# A minibinder against the HigA antitoxin

A phenylalanine on one of the target's helices marks this site, with aliphatic side chains beside it and a cluster of glutamates along one edge. The target is an addiction module antidote protein of the HigA family, and the binder is an 81-residue minibinder that meets it with helices 3 and 4.

Target sequence: MTKNGMRPVHPGEILKEEYLEPLELTSAALARALGVSTPTVNDIVLQRRGVSADVALRLAACFETTPEFWLNLQLTYDLRKAEIERGSAIKAQVQRIAHCA

Starting binder: SKSLFQKAQEFLKELKKNPNASPELVKKLEELAKKAEEYERKGIPKQALNSDIQDLYVLFSKSSDKAIKKLGMKYFKILMQ

Modelled complex:
Amino acid sequence: MTKNGMRPVHPGEILKEEYLEPLELTSAALARALGVSTPTVNDIVLQRRGVSADVALRLAACFETTPEFWLNLQLTYDLRKAEIERGSAIKAQVQRIAHCA
Amino acid sequence: SKSLFQKAQEFLKELKKNPNASPELVKKLEELAKKAEEYERKGIPKQALNSDIQDLYVLFSKSSDKAIKKLGMKYFKILMQ
């Protein structure tokens, strides 16, 4: 857990605060636009589920982003969370092997 | 076809136009731009900076100035792609 306020940002937070709220869209309305179930959207917004490649493609088409925008959010969240929760333990357990960068 | 460094430089130029931009925000964005240039030169994938980009977004989201918050979101979308 970071102590400086630099918390991991879940893709669902971005979806909710930067897309749904400004556009006054419900999860149900977005689910219809994406062609997915309402629980799929709702679980992402509530940060219970990550963004899959399938959903990233649908979000990109819907909001005219790249799919990589959503997948990079997910990747960064997962990595940051793992670093906070397990980073020190992993560093202590893992032996370095020389390799090219 | 703009590099991450070029995008960060554009962000910095826009940020500096706002007199309410704190020195901390300017410094953090300058640090990102410097890292972006270094990573490009060393061939390090730009995705290695995604955590830095998210941290910057969080800092911008805390601003009391609406224009700075909007600028942070605008460039967060640009930089994370």
């Amino acid at each position: 857990m970071t102590k400086n306020g630099m918390r991991p940002v879940h893709p669902g937070e971005i979806l909710k605060e930067e897309y749904l709220e400004p556009l006054e869209l419900t999860s149900a309305a977005l689910a219809r636009a994406l062609g997915v179930s309402t629980p799929t959207v709702n679980d992402i917004v509530l940060q219970r589920r990550g963004v899959s490649a399938d959903v990233a493609l649908r979000l990109a088409a819907c909001f005219e982003t790249t799919p990589e925008f959503w997948l990079n959010l997910q990747l960064t969240y997962d990595l940051r969370k793992a670093e906070i929760e397990r980073g020190s333990a992993i560093k202590a357990q893992v032996q370095r092997i020389a390799h090219c960068a | 076809s703009k590099s991450l460094f070029q995008k960060a430089q554009e962000f910095l130029k826009e940020l500096k136009k706002n007199p309410n931009a704190s020195p901390e925000l300017v410094k953090k964005l300058e640090e990102l731009a410097k890292k972006a240039e270094e990573y490009e030169r060393k061939g390090i994938p730009k995705q290695a900076l995604n955590s830095d980009i998210q941290d910057l977004y969080v800092l911008f989201s805390k601003s009391s100035d609406k224009a700075i918050k909007k600028l942070g979101m605008k460039y967060f979308k640009i930089l994370m792609q």

All structures and binding effects here are a model's presumably reasonable guesses, not measurements. Each round mutates the running best, initially the starting binder. Residues belong to the binder unless marked as the target's.

## Helices 3 and 4 across the site

Round 1 tests M80K. M80, on helix 4, rests against target F69, N72 and L73 and makes a backbone hydrogen bond to that asparagine. The mutation is predicted to reduce affinity sharply. No reliable bound pose emerges, probably because a charge is costly on this largely nonpolar patch.

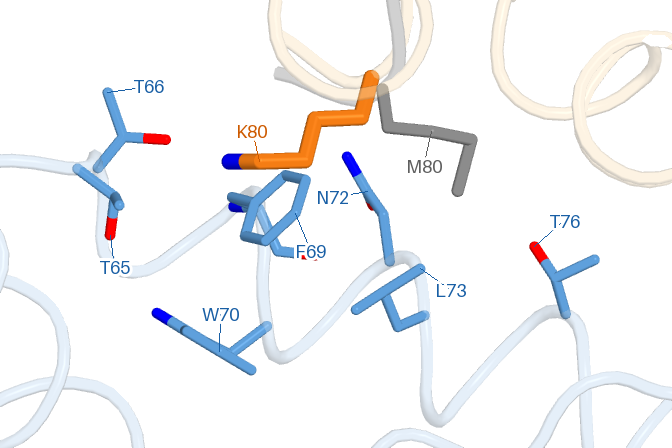
M80K laid onto the earlier pose, with the old side chain gray, the new one orange, and target residues including F69, N72 and L73 blue. Only one of the repeated predictions is pictured each time, with dashes for its possible hydrogen bonds; only those that persist from model to model count as bonds in the text.

Round 2 makes V58K+K62L on helix 3, where V58 grazes target V9 and K62 has no lasting contact. Predicted binding decreases. The model cannot place the binder with confidence, so contacts offer no explanation.

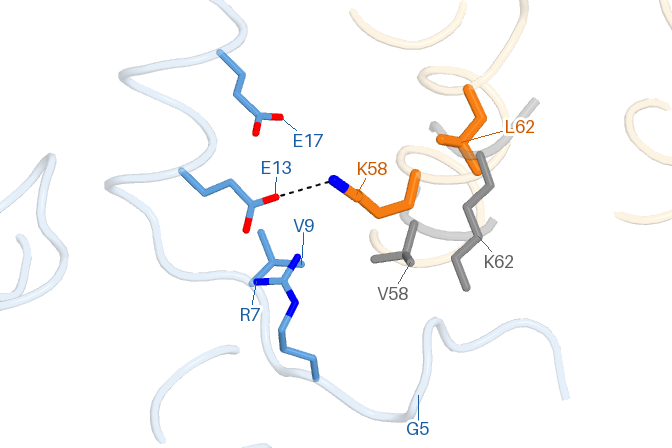
V58K+K62L with target R7, V9, E13 and E17.

Round 3 is Q54K+L59I. Q54 lies against target T76, while L59 has no regular partner. With both in place, the binder is predicted to fall far short of the running best. Its pose is uncertain; lysine may be ill suited to the uncharged surface at target T76.

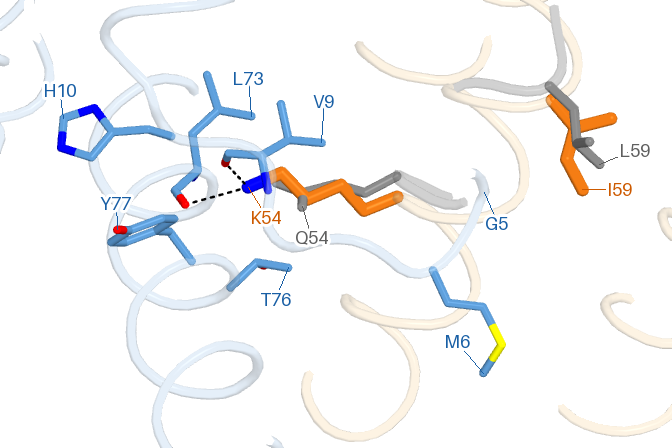
Q54K+L59I with target M6, V9 and T76.

Round 4 brings Y57F+M73A. Y57 touches target I14 and hydrogen-bonds to target E18, and M73 meets target E18 and Y19. The computed verdict is steady binding, and the pair is not kept. F57 sits on target V9 and I14, while A73 hardly reaches target E18. New links, including a salt bridge from K77 to target E18, may offset losses such as F76's contact with target F69.

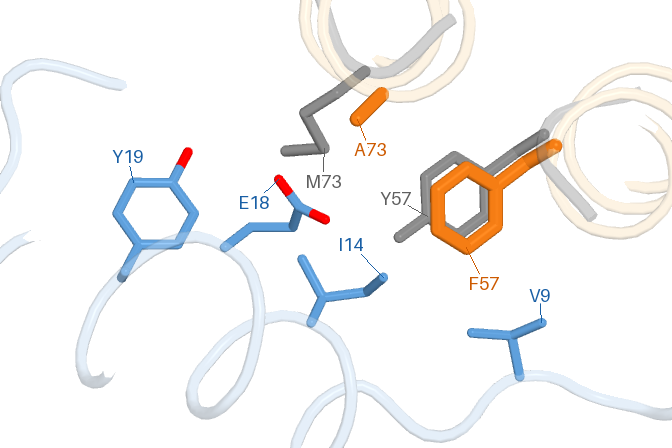
Y57F+M73A with target V9, I14, E18 and Y19.

Round 5 combines D55N+M80L. D55 touches target M6 and forms a salt bridge with target R80; M80 covers the patch around target F69. The pair is predicted to be strongly affinity-reducing. No dependable pose remains, and either the lost charge or leucine's branched shape could be responsible.

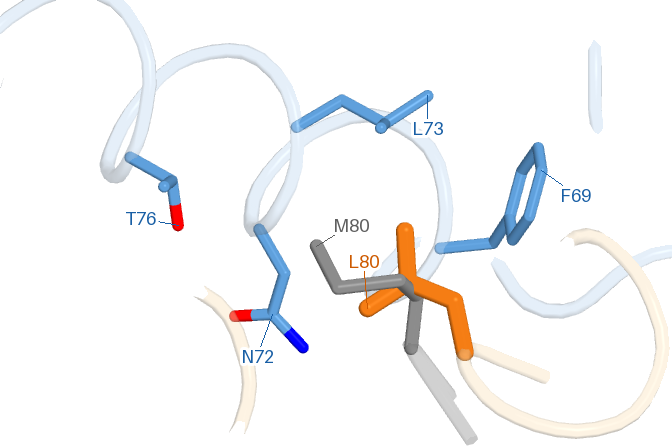
M80L with target F69, N72, L73 and T76.

Round 6 tries Q47E+D55E, changing a glutamine that skims target N72 and the aspartate paired with target R80. Modelled binding drops steeply, and the placement is unclear. Position 55 keeps its charge, so side-chain length may matter, though Q47E could also cause the loss.

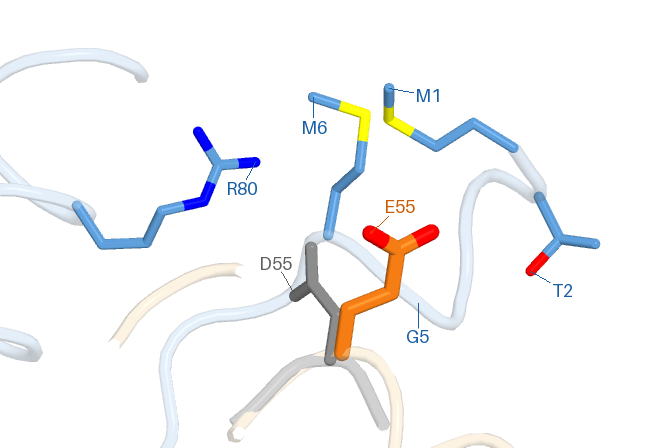
D55E with target M6 and R80.

Round 7 makes Q54M+K77W. Q54 contacts target T76, and K77 lies along target Y19 and F69. In the model the variant roughly matches the running best, and it is not carried forward. M54 meets target V9, W77 meets target T65 and F69, and Q81 gains hydrogen bonding to target T66. The new packing seems an even trade for the old.

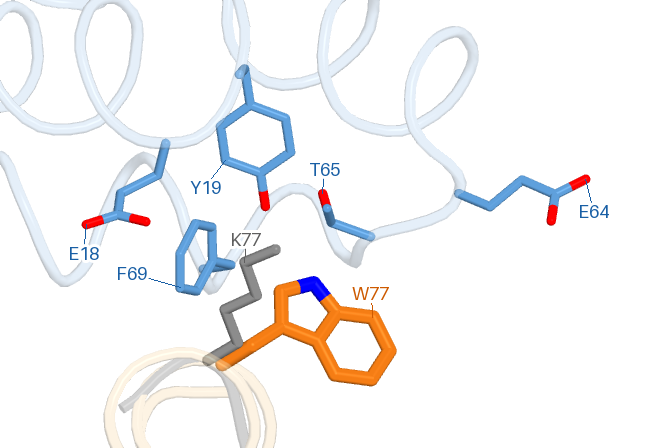
K77W with target Y19, T65 and F69.

Round 8 replaces the same neighbours of target T76 and F69 through Q54Y+K77Y. The computed verdict is much worse binding, with no trustworthy pose. A rigid ring may fit position 54 less readily than flexible methionine, but neither tyrosine is tested alone.

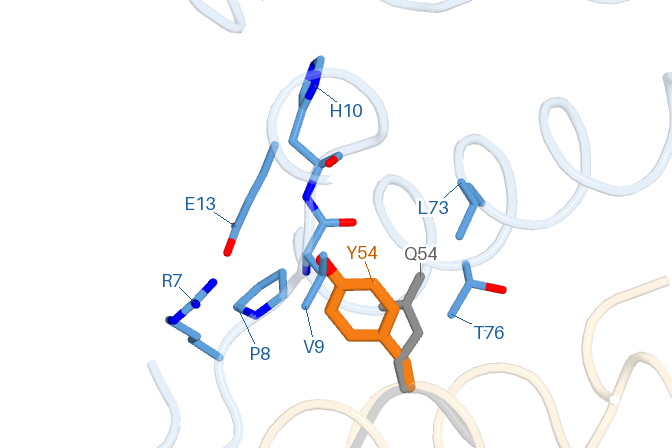
Q54Y laid onto the earlier pose, with target V9, L73 and T76.

Round 9, Q47E+D55S, returns to the residues facing target N72 and R80. It is expected to reduce affinity greatly. The binder's position is unresolved; serine cannot form the salt bridge, although Q47E again clouds the cause.

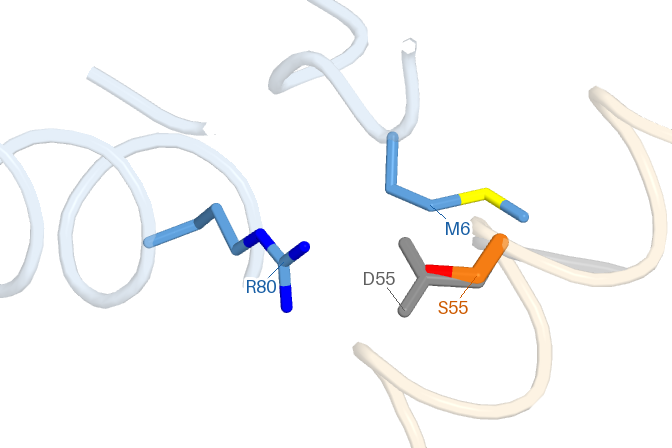
D55S laid onto the earlier pose, with target M6 and R80.

Round 10 tests Y57R+K77L, replacing the ring on target I14 and E18 and the lysine on target Y19 and F69. Predicted binding declines. No clear pose results, perhaps because arginine covers target I14 less well than an aromatic ring, though K77L may contribute.

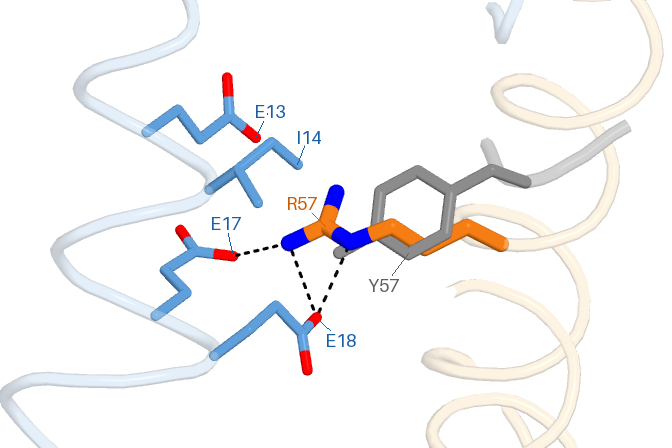
Y57R with target E13, I14, E17 and E18.

Round 11 is Q54K+M73R. Q54 adjoins target T76, and M73 adjoins target E18 and Y19. The binder is predicted to underperform the running best badly, and cannot be docked reliably. Both pairs containing Q54K fare poorly, which casts suspicion on the lysine without isolating it.

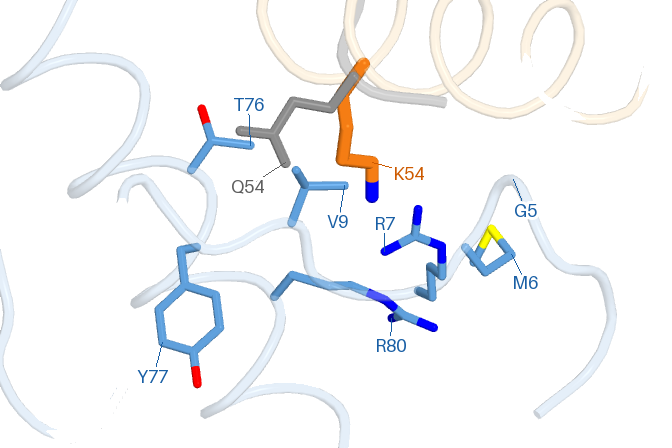
Q54K with target V9, T76 and R80.

Round 12 makes D55M alone, at the contact with target M6 and R80. The modelled verdict is far weaker binding, again without a settled pose. This isolates position 55 and suggests that a short acidic side chain suits it, in keeping with the asparagine, glutamate and serine variants.

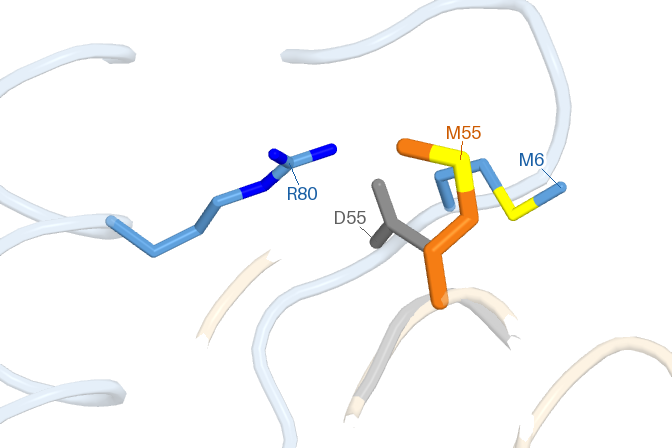
D55M laid onto the earlier pose, with target M6 and R80.

## Helix 1, behind the interface

Round 13 tests L4F, at a residue with no lasting target contact. The mutation is predicted to enhance affinity greatly, and the variant becomes the running best. F4 also stays off the target, but Q54 gains a hydrogen bond to the backbone of target V9, and Y57 now touches that valine. K77 leaves target Y19, and Q81 leaves target F69. The effect looks indirect, possibly because the larger ring adjusts how the binder's helices pack.

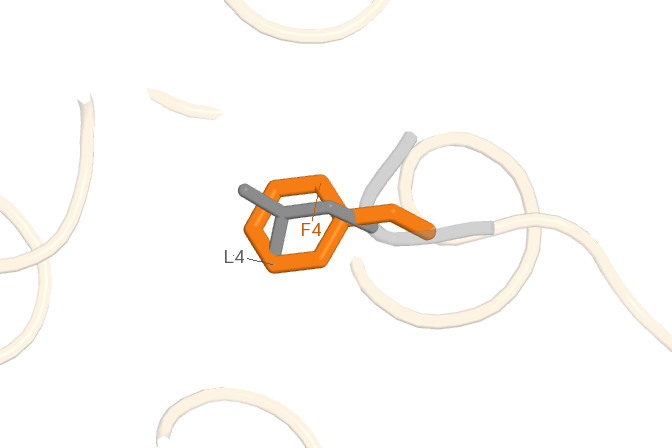
L4F, with no target residue close enough to be drawn.

## Helix 3 and the patch around target N72

Round 14 adds N50Y+S64K to the L4F design. N50 brushes target N72 and T76, while S64 sits in a loop without a steady partner. Computed binding falls sharply. Y50 lies against both target residues and hydrogen-bonds to the asparagine, K64 stays free, and Y57 loses target V9. These contacts do not explain so large a drop.

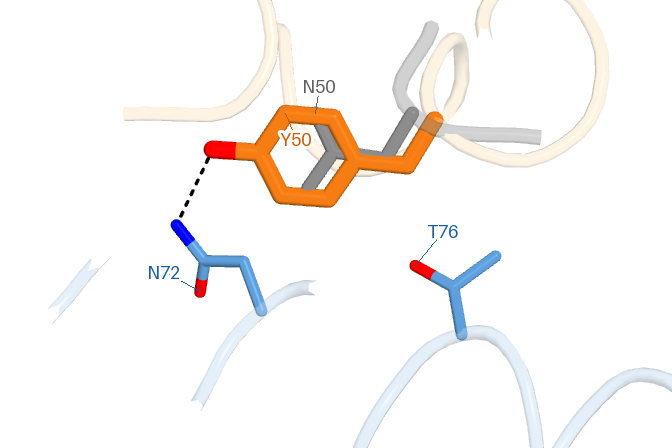
N50Y with target N72 and T76.

Round 15 makes V58S+M80Q. V58 now rests on target M6, and M80 still covers target F69, N72 and L73. The variant is predicted to trail the running best by a wide margin. No convincing pose remains, plausibly because both nonpolar contacts receive polar side chains.

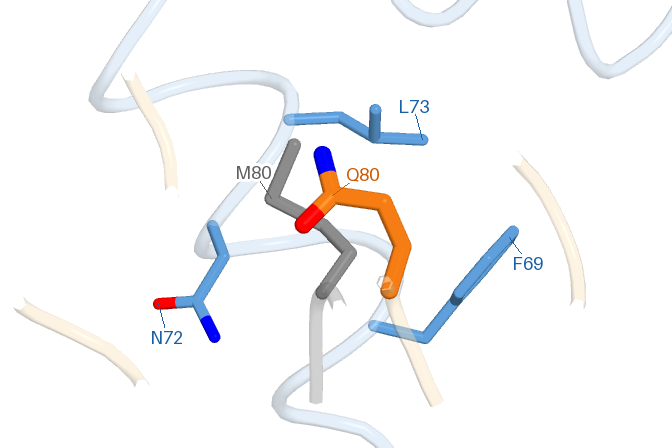
M80Q with target F69, N72 and L73.

## Helix 3, the target's N-terminal loop and its acidic edge

Round 16 tries V58L, enlarging the valine on target M6. The computed verdict is worse binding. L58 spreads over target M6, R7 and V9, but Y57 loses its hold on that valine, so the leucine may compete with its neighbour.

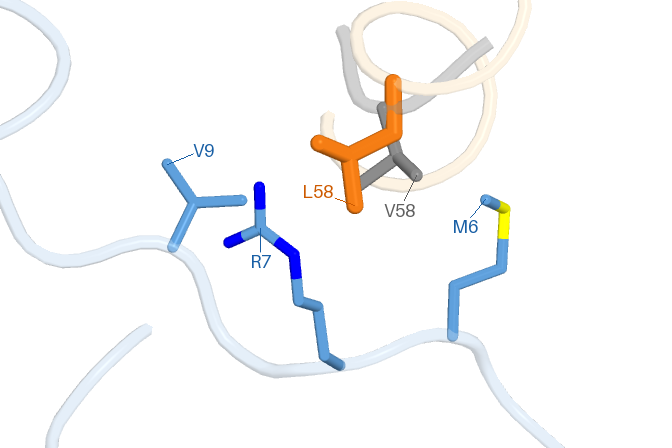
V58L with target M6, R7 and V9.

Round 17 combines Q54I+Y57F. Q54 touches target T76 and hydrogen-bonds to the backbone of target V9; Y57 touches target V9 and I14 and hydrogen-bonds to target E18. The pair is predicted to cost a great deal of affinity. I54 contacts target V9, L73 and T76, and F57 contacts target I14 and E18. Both hydrogen bonds vanish and V58 and L59 come away from target M6, which together may account for the loss.

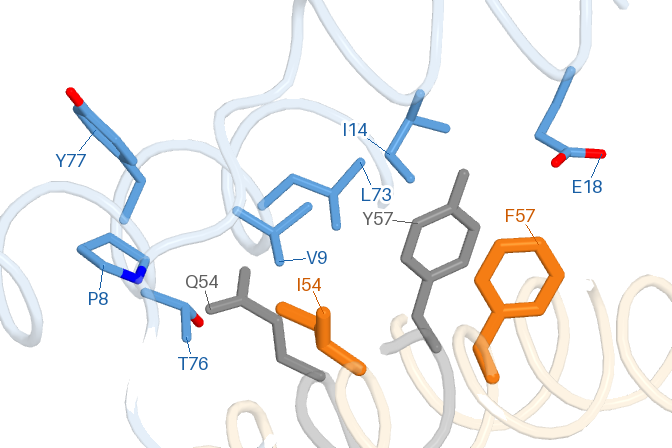
Q54I+Y57F with target V9, I14, E18, L73 and T76.

Round 18 makes Q54V+S61R, replacing the glutamine on target V9 and T76 and a serine with no regular contact. Predicted binding increases, and both mutations join L4F in the running best. V54 keeps the packing without the hydrogen bond, while R61 forms salt bridges with target E17 and E18. Charge pairing is a plausible source of the gain, but neither mutation is tested alone.

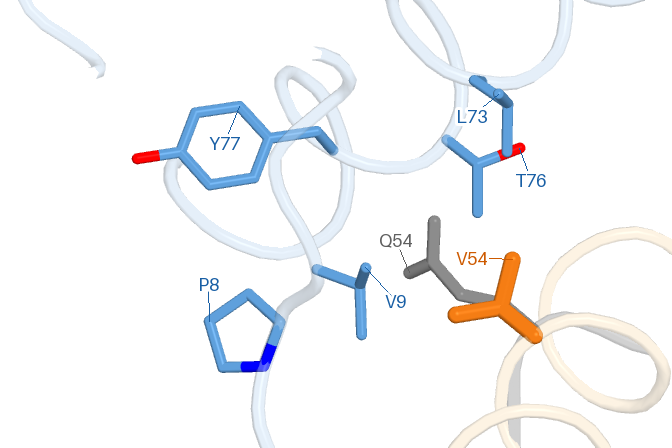
Q54V with target V9, L73 and T76.

Round 19 tests V58L+L59I, at two residues lying on target M6. The binder is predicted to outbind the running best, and both mutations are kept. L58 reaches target M6, R7 and V9, I59 stays on target M6, and R61 gives up its bridge to target E18. Since V58L alone lost ground earlier, its value probably depends on L59I, on Q54V+S61R, or on both.

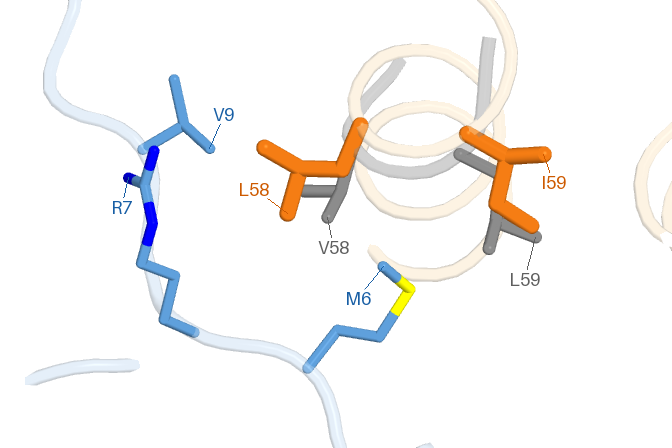
V58L+L59I with target M6, R7 and V9.

## The whole interface

The best design overall carries L4F+Q54V+V58L+L59I+S61R. It is predicted to bind far better than the starting binder, with a confidently modelled interface.

Final binder: SKSFFQKAQEFLKELKKNPNASPELVKKLEELAKKAEEYERKGIPKQALNSDIVDLYLIFRKSSDKAIKKLGMKYFKILMQ

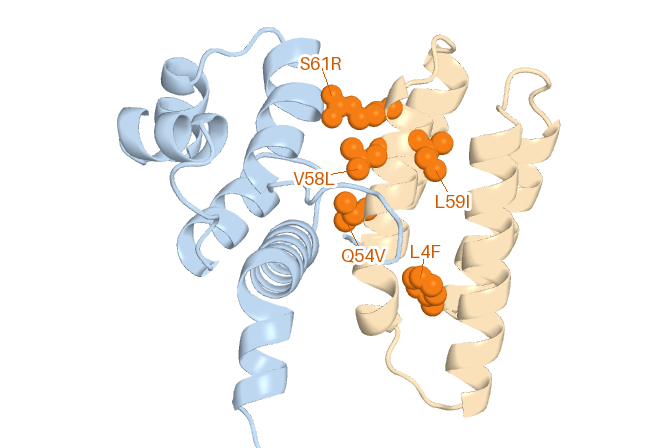
The final complex, with the target pale blue, the binder pale orange and side chains that differ from the start as orange spheres.

On helix 4, the predictions favor nonpolar cover for target F69 and L73, supplied by F76 and M80. On helix 3, they favor aspartate at 55 near target M6 and R80, although the final model shows only the methionine contact. They also favor an aromatic ring at 57 against target I14, with tyrosine adding a hydrogen bond to target E18.

Aliphatic V54, L58 and I59 along target M6 and V9 do well in combination with R61, which ends up paired with target E13 and E17 despite the like charge of target R7 nearby. Away from the interface, phenylalanine is favored at 4.

The predictions argue against replacing D55 or putting lysine at 80. Less directly, they disfavor lysine or tyrosine at 54 and polar side chains at 58 or 80. Extra contacts alone, as at positions 50 and 58, are no assurance of better predicted binding.